Researcher: The surface this binder covers on YhcF, a GntR-family transcriptional regulator from Actinomycetes, is mostly helical, with hydrophobic side chains flanked by arginines and a few loop residues. The binder is an 83-residue, three-helix minibinder.

The target sequence is: MIVTVDPAGAVPPFEQLRTQILDQVRTGALAVGTRLPTIRVLAEELGIAPNTVARAYRELEQDGVLETRGRNGTFVTAFGDAAQRRVQQEAASLAALVRRLGVDPREALRLVAAALRD

The starting binder is: SRAEYERGVRLTHEIIAISGRLGDAISANDAADVRKFRAQLVDRQERFLESPASVTPRENAEAALSVLIQFYLLLQEFRARNS

In silico complex, binder last:
């Protein structure tokens, strides 16, 4: 997960975090089925209060973007209309296949980039 | 170095942001914006790959890969819808 929080920015830290996670889910940067860091781990990494992370996770869960699976943690779910959810699910499956095959992400990225130029 | 790492993070965020705009353009059936954001995304992806592999965080490369896979699938849907 690739997030940055500016504590001196005009936007509150919890909103910065919520918006970035949402954008990453919507675009596939956080693939469906990805397990997020625990609240404590992410708060430590970002240098922000645990309650700030907890609020962002709670709001995303209320919006159907994240799902808490008890002791197993918090996971990304497919979000949006039926076509968006289908594309998100297929992209997650393909990315997982690439990972299982042991292909270096930069090598896989070059193959996708070539396909995009067509 | 820290500067190269930070540039990689910014490029990854740019890729995510442009992909979001592309998704919006596809939903709006806006072919001109689709072409524009596709070109921007290809450019940013090329810049991302120009960075040395030794300073590219694995997490950033994986995120960029996932975004571009989803983008490719969205483009296929758009082209099928407009054929």
């Amino acid at each position: 997960m690739i997030v940055t929080v500016d504590p001196a920015g005009a936007v509150p830290p919890f909103e910065q975090l919520r918006t970035q996670i949402l954008d990453q889910v919507r675009t596939g940067a956080l693939a469906v089925g990805t397990r997020l860091p625990t609240i404590r781990v992410l708060a430590e990494e970002l240098g922000i209060a645990p309650n700030t992370v907890a609020r962002a996770y709670r709001e995303l869960e209320q919006d159907g973007v994240l799902e808490t699976r008890g002791r197993n943690g918090t996971f990304v779910t497919a979000f949006g209309d039926a076509a968006q959810r289908r594309v998100q699910q297929e992209a997650a499956s393909l990315a997982a296949l690439v990972r299982r095959l042991g292909v270096d992400p930069r090598e896989a990225l070059r193959l996708v980039a070539a396909a995009l130029r067509d | 170095s820290r500067a190269e790492y930070e540039r990689g993070v910014r490029l990854t965020h740019e890729i995510i942001a442009i992909s979001g705009r592309l998704g919006d353009a596809i939903s709006a059936n806006d072919a001109a914006d689709v072409r524009k954001f596709r070109a921007q995304l290809v450019d940013r992806q090329e810049r991302f790959l120009e960075s040395p592999a030794s300073v590219t965080p694995r997490e950033n490369a994986e995120a960029a890969l996932s975004v571009l896979i989803q983008f490719y699938l969205l483009l296929q849907e758009f082209r099928a819808r407009n054929s």

Modeller: All the structures and binding effects here come from computed models of the complex, with nothing measured. Binder helix 1 lies by the target's Asp23 to Ala29, helix 2 follows its Arg106 to Arg117, and helix 3 touches both stretches as well as its Val87 to Val98.

Researcher: What does Q70D do in binder helix 3?

Modeller: It is predicted to be very damaging. The binder's Gln70 hydrogen-bonds to the backbone of target Arg26 and rests against Thr27, Val87, Gln88 and Ala91. With aspartate, the binder cannot be placed reliably. A shorter, charged side chain that cannot donate a hydrogen bond probably suits this site poorly.

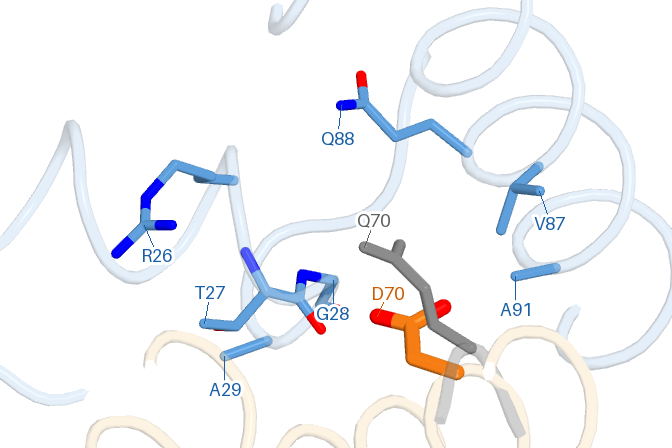
Q70D laid onto the earlier pose near target Arg26, Thr27 and Gln88, with the old side chain gray, the new one orange and target residues blue. Here and below, any dashes link polar atoms that lie close in one sampled model; the text goes by what most predictions agree on, which may be fewer bonds.

Researcher: And S66G, in the same helix?

Modeller: That swap is predicted to strengthen binding, and the design becomes the current lead. Serine only grazes target Thr27, Gly28 and Ala95, and glycine still grazes Thr27 and Gly28. Removing the side chain may ease a tight fit.

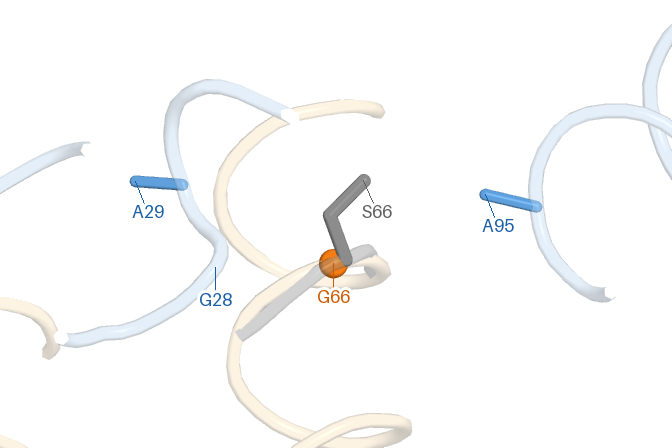
S66G beside target Gly28, Ala29 and Ala95.

Researcher: What about Q70K on that background?

Modeller: Predicted binding is much weaker. Lysine keeps the hydrogen bond to the target's Arg26 backbone, but leaves Gln88 and Ala91 to lie along Arg26, Thr27 and Gly28. Taken with aspartate, this suggests the site accepts neither charge well.

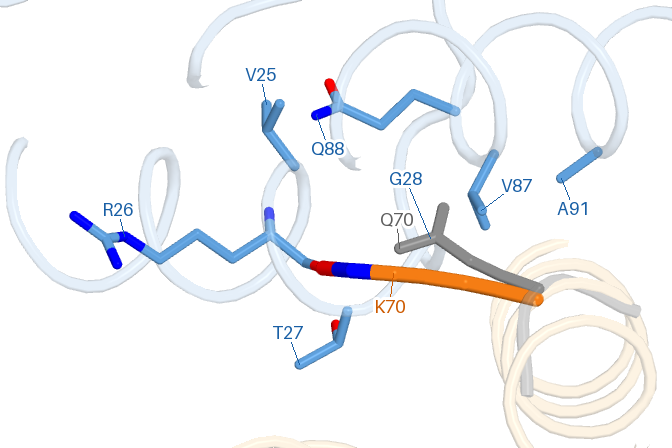
Q70K among target Arg26, Thr27, Gly28, Gln88 and Ala91.

Researcher: How does S19G fare in helix 1?

Modeller: It is computed to be favorable and joins S66G in the current lead. Serine sits against target Thr27, which glycine hardly reaches, while binder Val42 gains contact with target Arg117. The binder may settle a little differently, though the local contacts don't explain the gain.

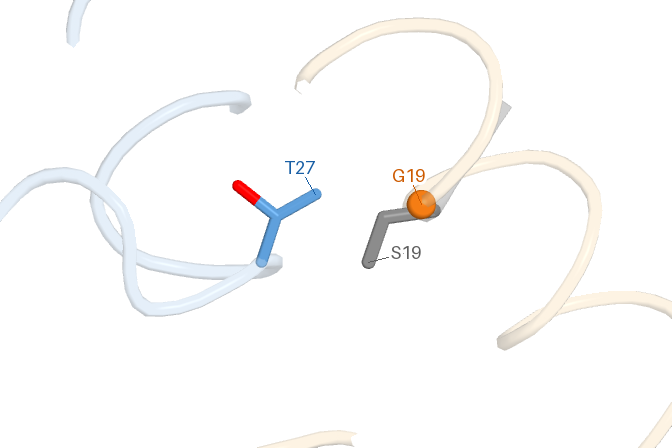
S19G next to target Thr27.

Researcher: Further along that helix, what about D24A?

Modeller: It is predicted to be tolerated, leaving the current lead as it is. The salt bridge to target Arg26 disappears, and binder Val42 and Ala61 lose touch with target Arg117 and Pro105, respectively. The bridge appears dispensable, perhaps because water competes for those charges.

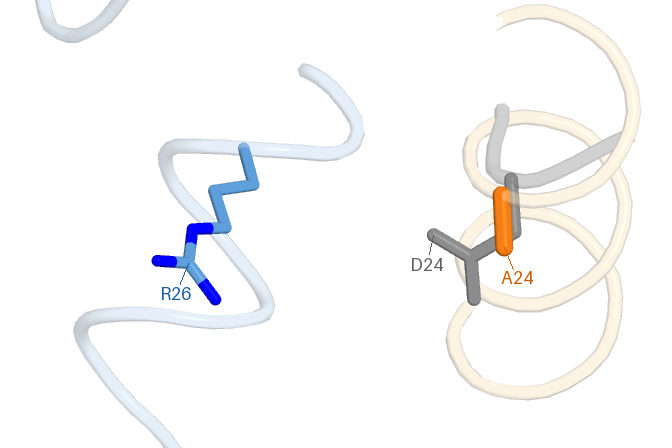
D24A beside target Arg26.

Researcher: And I16H, also in helix 1?

Modeller: That is predicted to weaken binding greatly. Isoleucine nestles against target Asp23, Gln24 and Ala29. Histidine keeps only Gln24 of these, adding contact and a hydrogen bond with Thr27. Elsewhere, packing is lost at target Ile2, Arg106 and Arg117. The polar ring seems a poor substitute for a branched hydrocarbon.

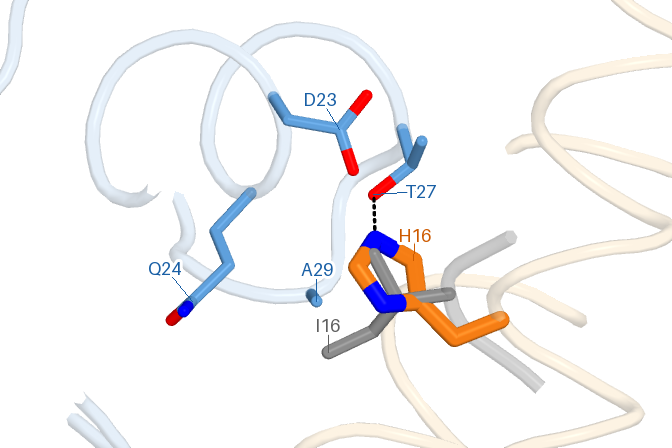
I16H with target Asp23, Gln24, Thr27 and Ala29.

Researcher: What happens with A53S, in the loop after helix 2?

Modeller: Predicted binding is about the same, so alanine stays. Either small residue lies against target Arg106, and added packing from binder Thr56 on that arginine brings no clear benefit.

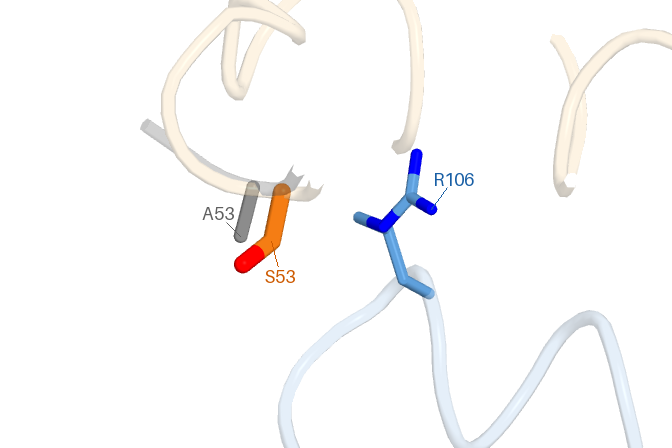
A53S next to target Arg106.

Researcher: How about N60K, early in helix 3?

Modeller: It is computed to be highly unfavorable. Asparagine just brushes target Ile2, and lysine finds no lasting partner. The binder shifts, with its Val42, Ala61 and Ala64 losing contact with target Arg117, Pro105 and Leu109, respectively. A long, positive side chain may be incompatible with the earlier placement.

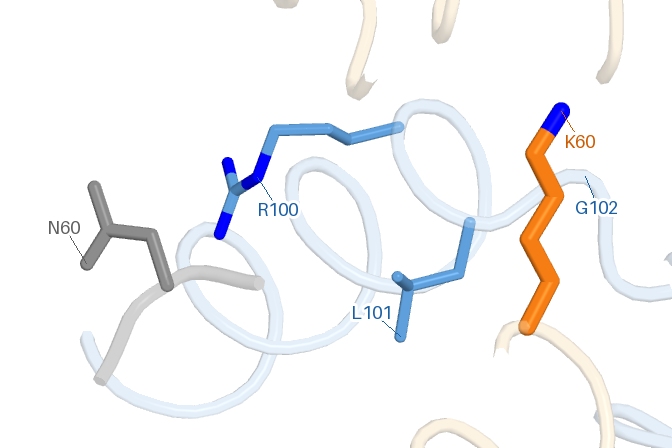
N60K, with the old binder laid onto the new pose, near target Arg100, Leu101 and Gly102.

Researcher: What does V42A do in helix 2?

Modeller: Predicted binding is far weaker. Valine reaches target Leu116 and Arg117, whereas alanine holds neither. Since the Arg117 contact also vanishes in the tolerated D24A design, hydrophobic packing against Leu116 may be the greater loss.

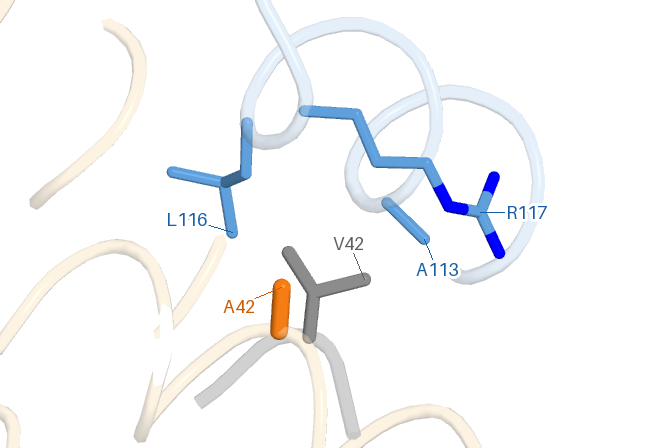
V42A near target Ala113, Leu116 and Arg117.

Researcher: And F48W, further along that helix?

Modeller: The swap is predicted to be tolerated, but is not carried forward. Tryptophan preserves phenylalanine's contact with target Leu109 and extends to Arg106. There seems to be room for a larger ring, with little reward for filling it.

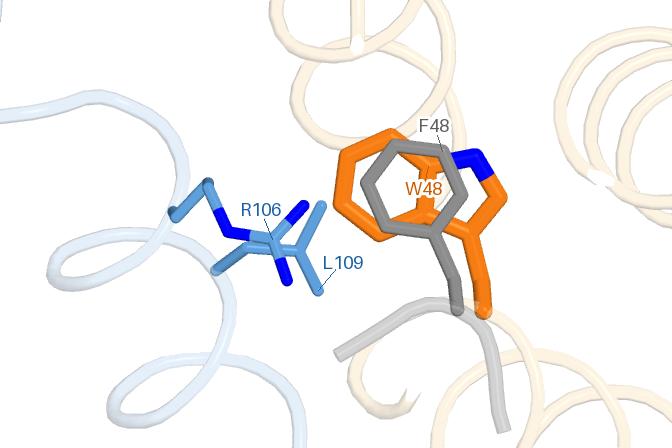
F48W beside target Arg106 and Leu109.

Researcher: What about R79N, near the end of helix 3?

Modeller: It is computed to be neutral, and arginine stays. Arginine only skims target Leu116 and Asp118, and asparagine makes no consistent contact, so there is probably little to lose.

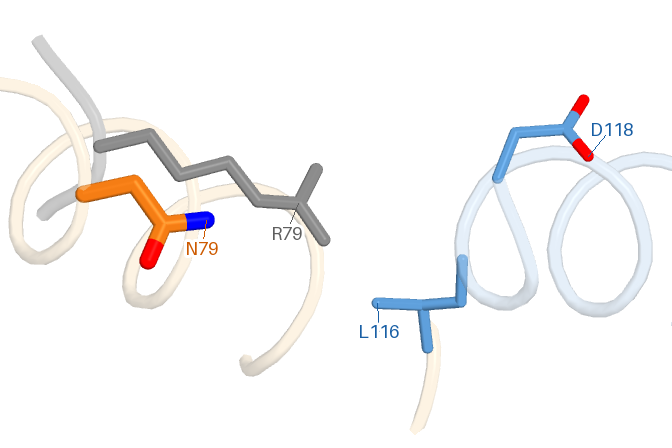
R79N near target Leu116 and Asp118.

Researcher: Back in helix 1, how does G19Q compare?

Modeller: Predicted binding hardly changes, so the current lead keeps glycine. Glutamine lies against target Thr27 and hydrogen-bonds to its backbone. Binder Thr56 and Gln70 gain contacts, while binder Val42 and Tyr72 lose some. These changes may cancel, and the position evidently need not be tiny.

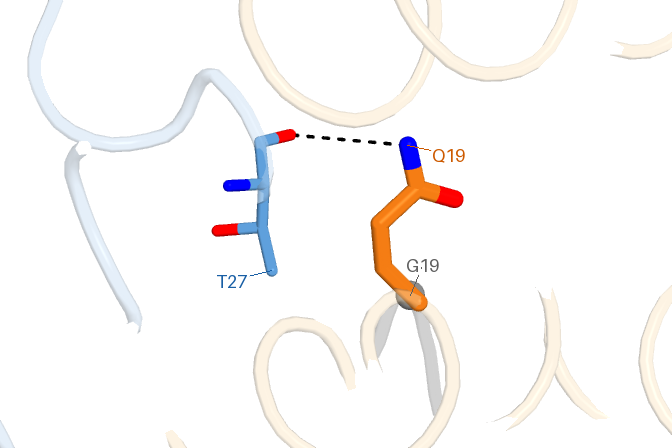
G19Q next to target Thr27.

Researcher: And I16L, a turn away?

Modeller: It is predicted to weaken binding. Leucine retains target Gln24 but gives up Asp23 and Ala29, as histidine does. Because leucine and isoleucine are alike in size and hydrophobicity, the position of the branch probably matters.

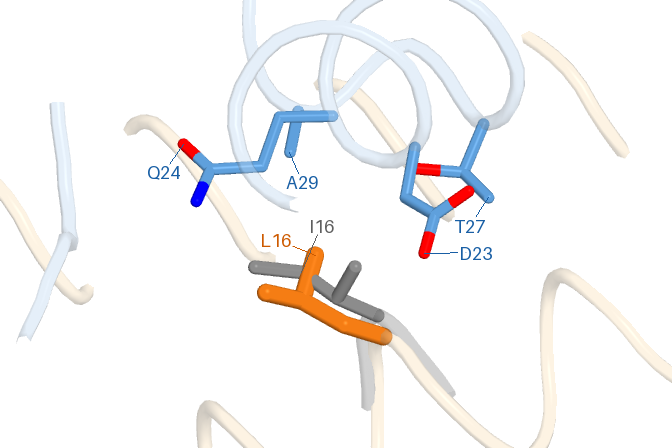
I16L with target Asp23, Gln24, Thr27 and Ala29.

Researcher: What does D24Y do in that helix?

Modeller: It is predicted to be severely damaging. Aspartate pairs with target Arg26, while the tyrosine design has no dependable docking arrangement. Alanine loses the salt bridge without penalty, so the bulky ring is the likelier cause.

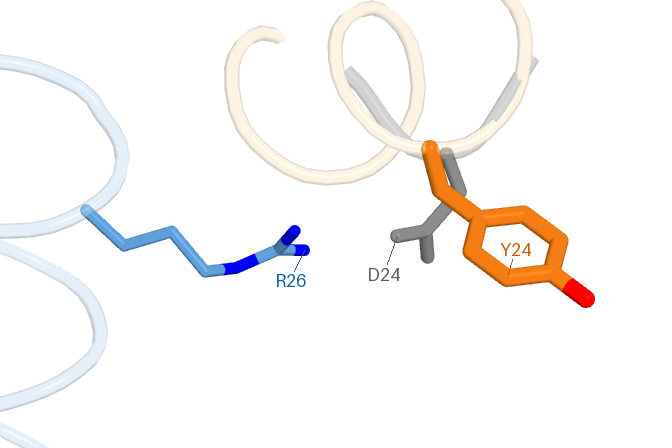
D24Y laid onto the earlier pose beside target Arg26.

Researcher: How about A61K in helix 3?

Modeller: That is computed to be strongly unfavorable. Alanine sits against target Pro105, and with lysine the binder's placement becomes uncertain. There may be no room for a long, charged side chain against the proline ring.

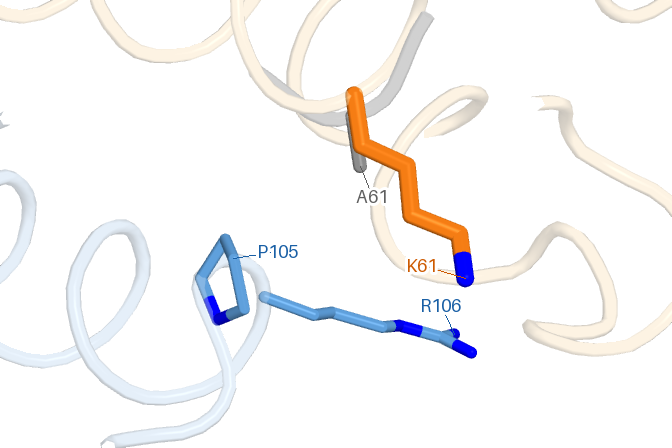
A61K near target Pro105 and Arg106.

Researcher: And L68A, in the middle of that helix?

Modeller: Predicted binding is much stronger, and this design becomes the current lead. Leucine touches target Leu109, Val112, Ala113 and Leu116. Alanine keeps only Val112, and binder Ala64 also loses target Leu109. The contacts alone don't explain the gain, though leucine may crowd the target helix where alanine fits comfortably.

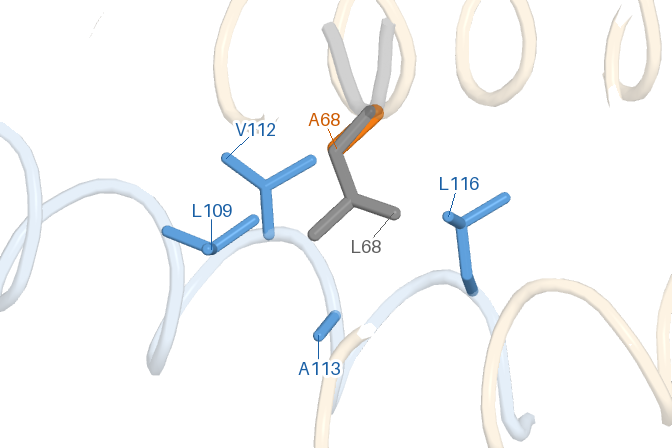
L68A facing target Leu109, Val112, Ala113 and Leu116.

Researcher: What happens with H13R in helix 1?

Modeller: It is predicted to be tolerated, with no gain, so histidine stays. Histidine rests on target Ile2, whereas arginine merely brushes Thr4. That packing near the target's N-terminus seems to contribute little.

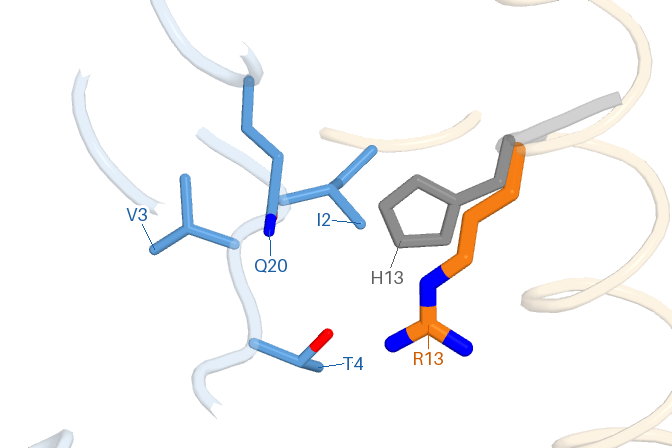
H13R near target Ile2, Val3, Thr4 and Gln20.

Researcher: And T56Q, in the loop before helix 3?

Modeller: Predicted binding is essentially unchanged, and threonine stays. Glutamine loses threonine's hydrogen bond to target Arg106, and binder Asn60 slips off target Ile2. The binder's backbone also holds Arg106, which may make that side-chain bond expendable.

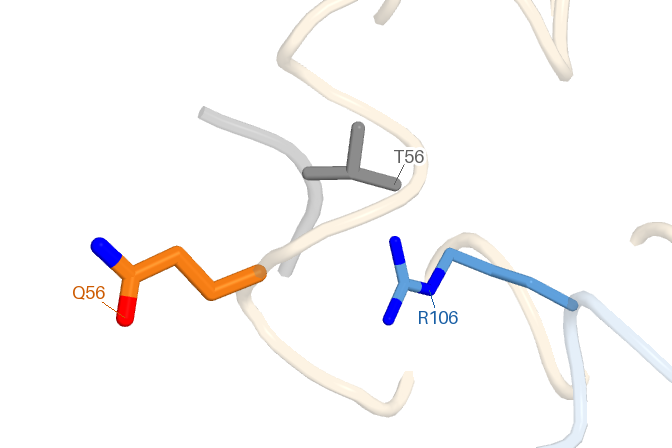
T56Q beside target Arg106.

Researcher: Which design ranks highest overall?

Modeller: The one combining S19G, S66G and L68A. Its predicted binding is much stronger than the starting design's, and its interface is modelled with confidence.

Its sequence is: SRAEYERGVRLTHEIIAIGGRLGDAISANDAADVRKFRAQLVDRQERFLESPASVTPRENAEAALGVAIQFYLLLQEFRARNS

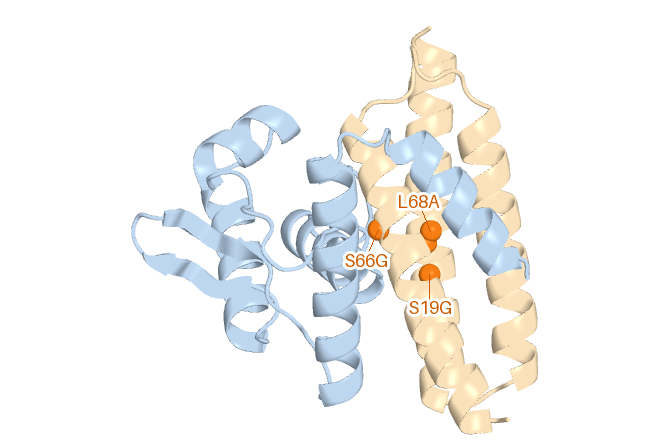
The whole final complex, with the target pale blue, the binder pale orange and side chains that differ from the start as orange spheres.

Researcher: So what does this target want from a binder?

Modeller: The predictions favor a few well-fitted side chains. Binder Ile16 supplies a branched hydrophobic shape against target Asp23, Gln24 and Ala29. Binder Val42 has enough bulk to reach target Leu116 and Arg117, and binder Gln70 offers a neutral hydrogen-bond donor to the backbone of target Arg26. Along binder helix 3, the predictions favor small residues: Ala61, Gly66 and Ala68. At binder position 19, glycine ranks above serine, with glutamine about level with glycine.

Binder Leu49, Leu65, Ile69, Tyr72 and Leu73 add packing against the target's helices, although no swap tests them. Binder positions 13, 48, 53, 56 and 79 each accept the alternative tried, and position 24 accepts alanine.

The predictions argue against giving the binder a charge at 70, lysine at 60 or 61, tyrosine at 24, histidine or leucine at 16, alanine at 42, or leucine at 68. On this surface, they appear to favor a comfortable fit over simply adding contacts.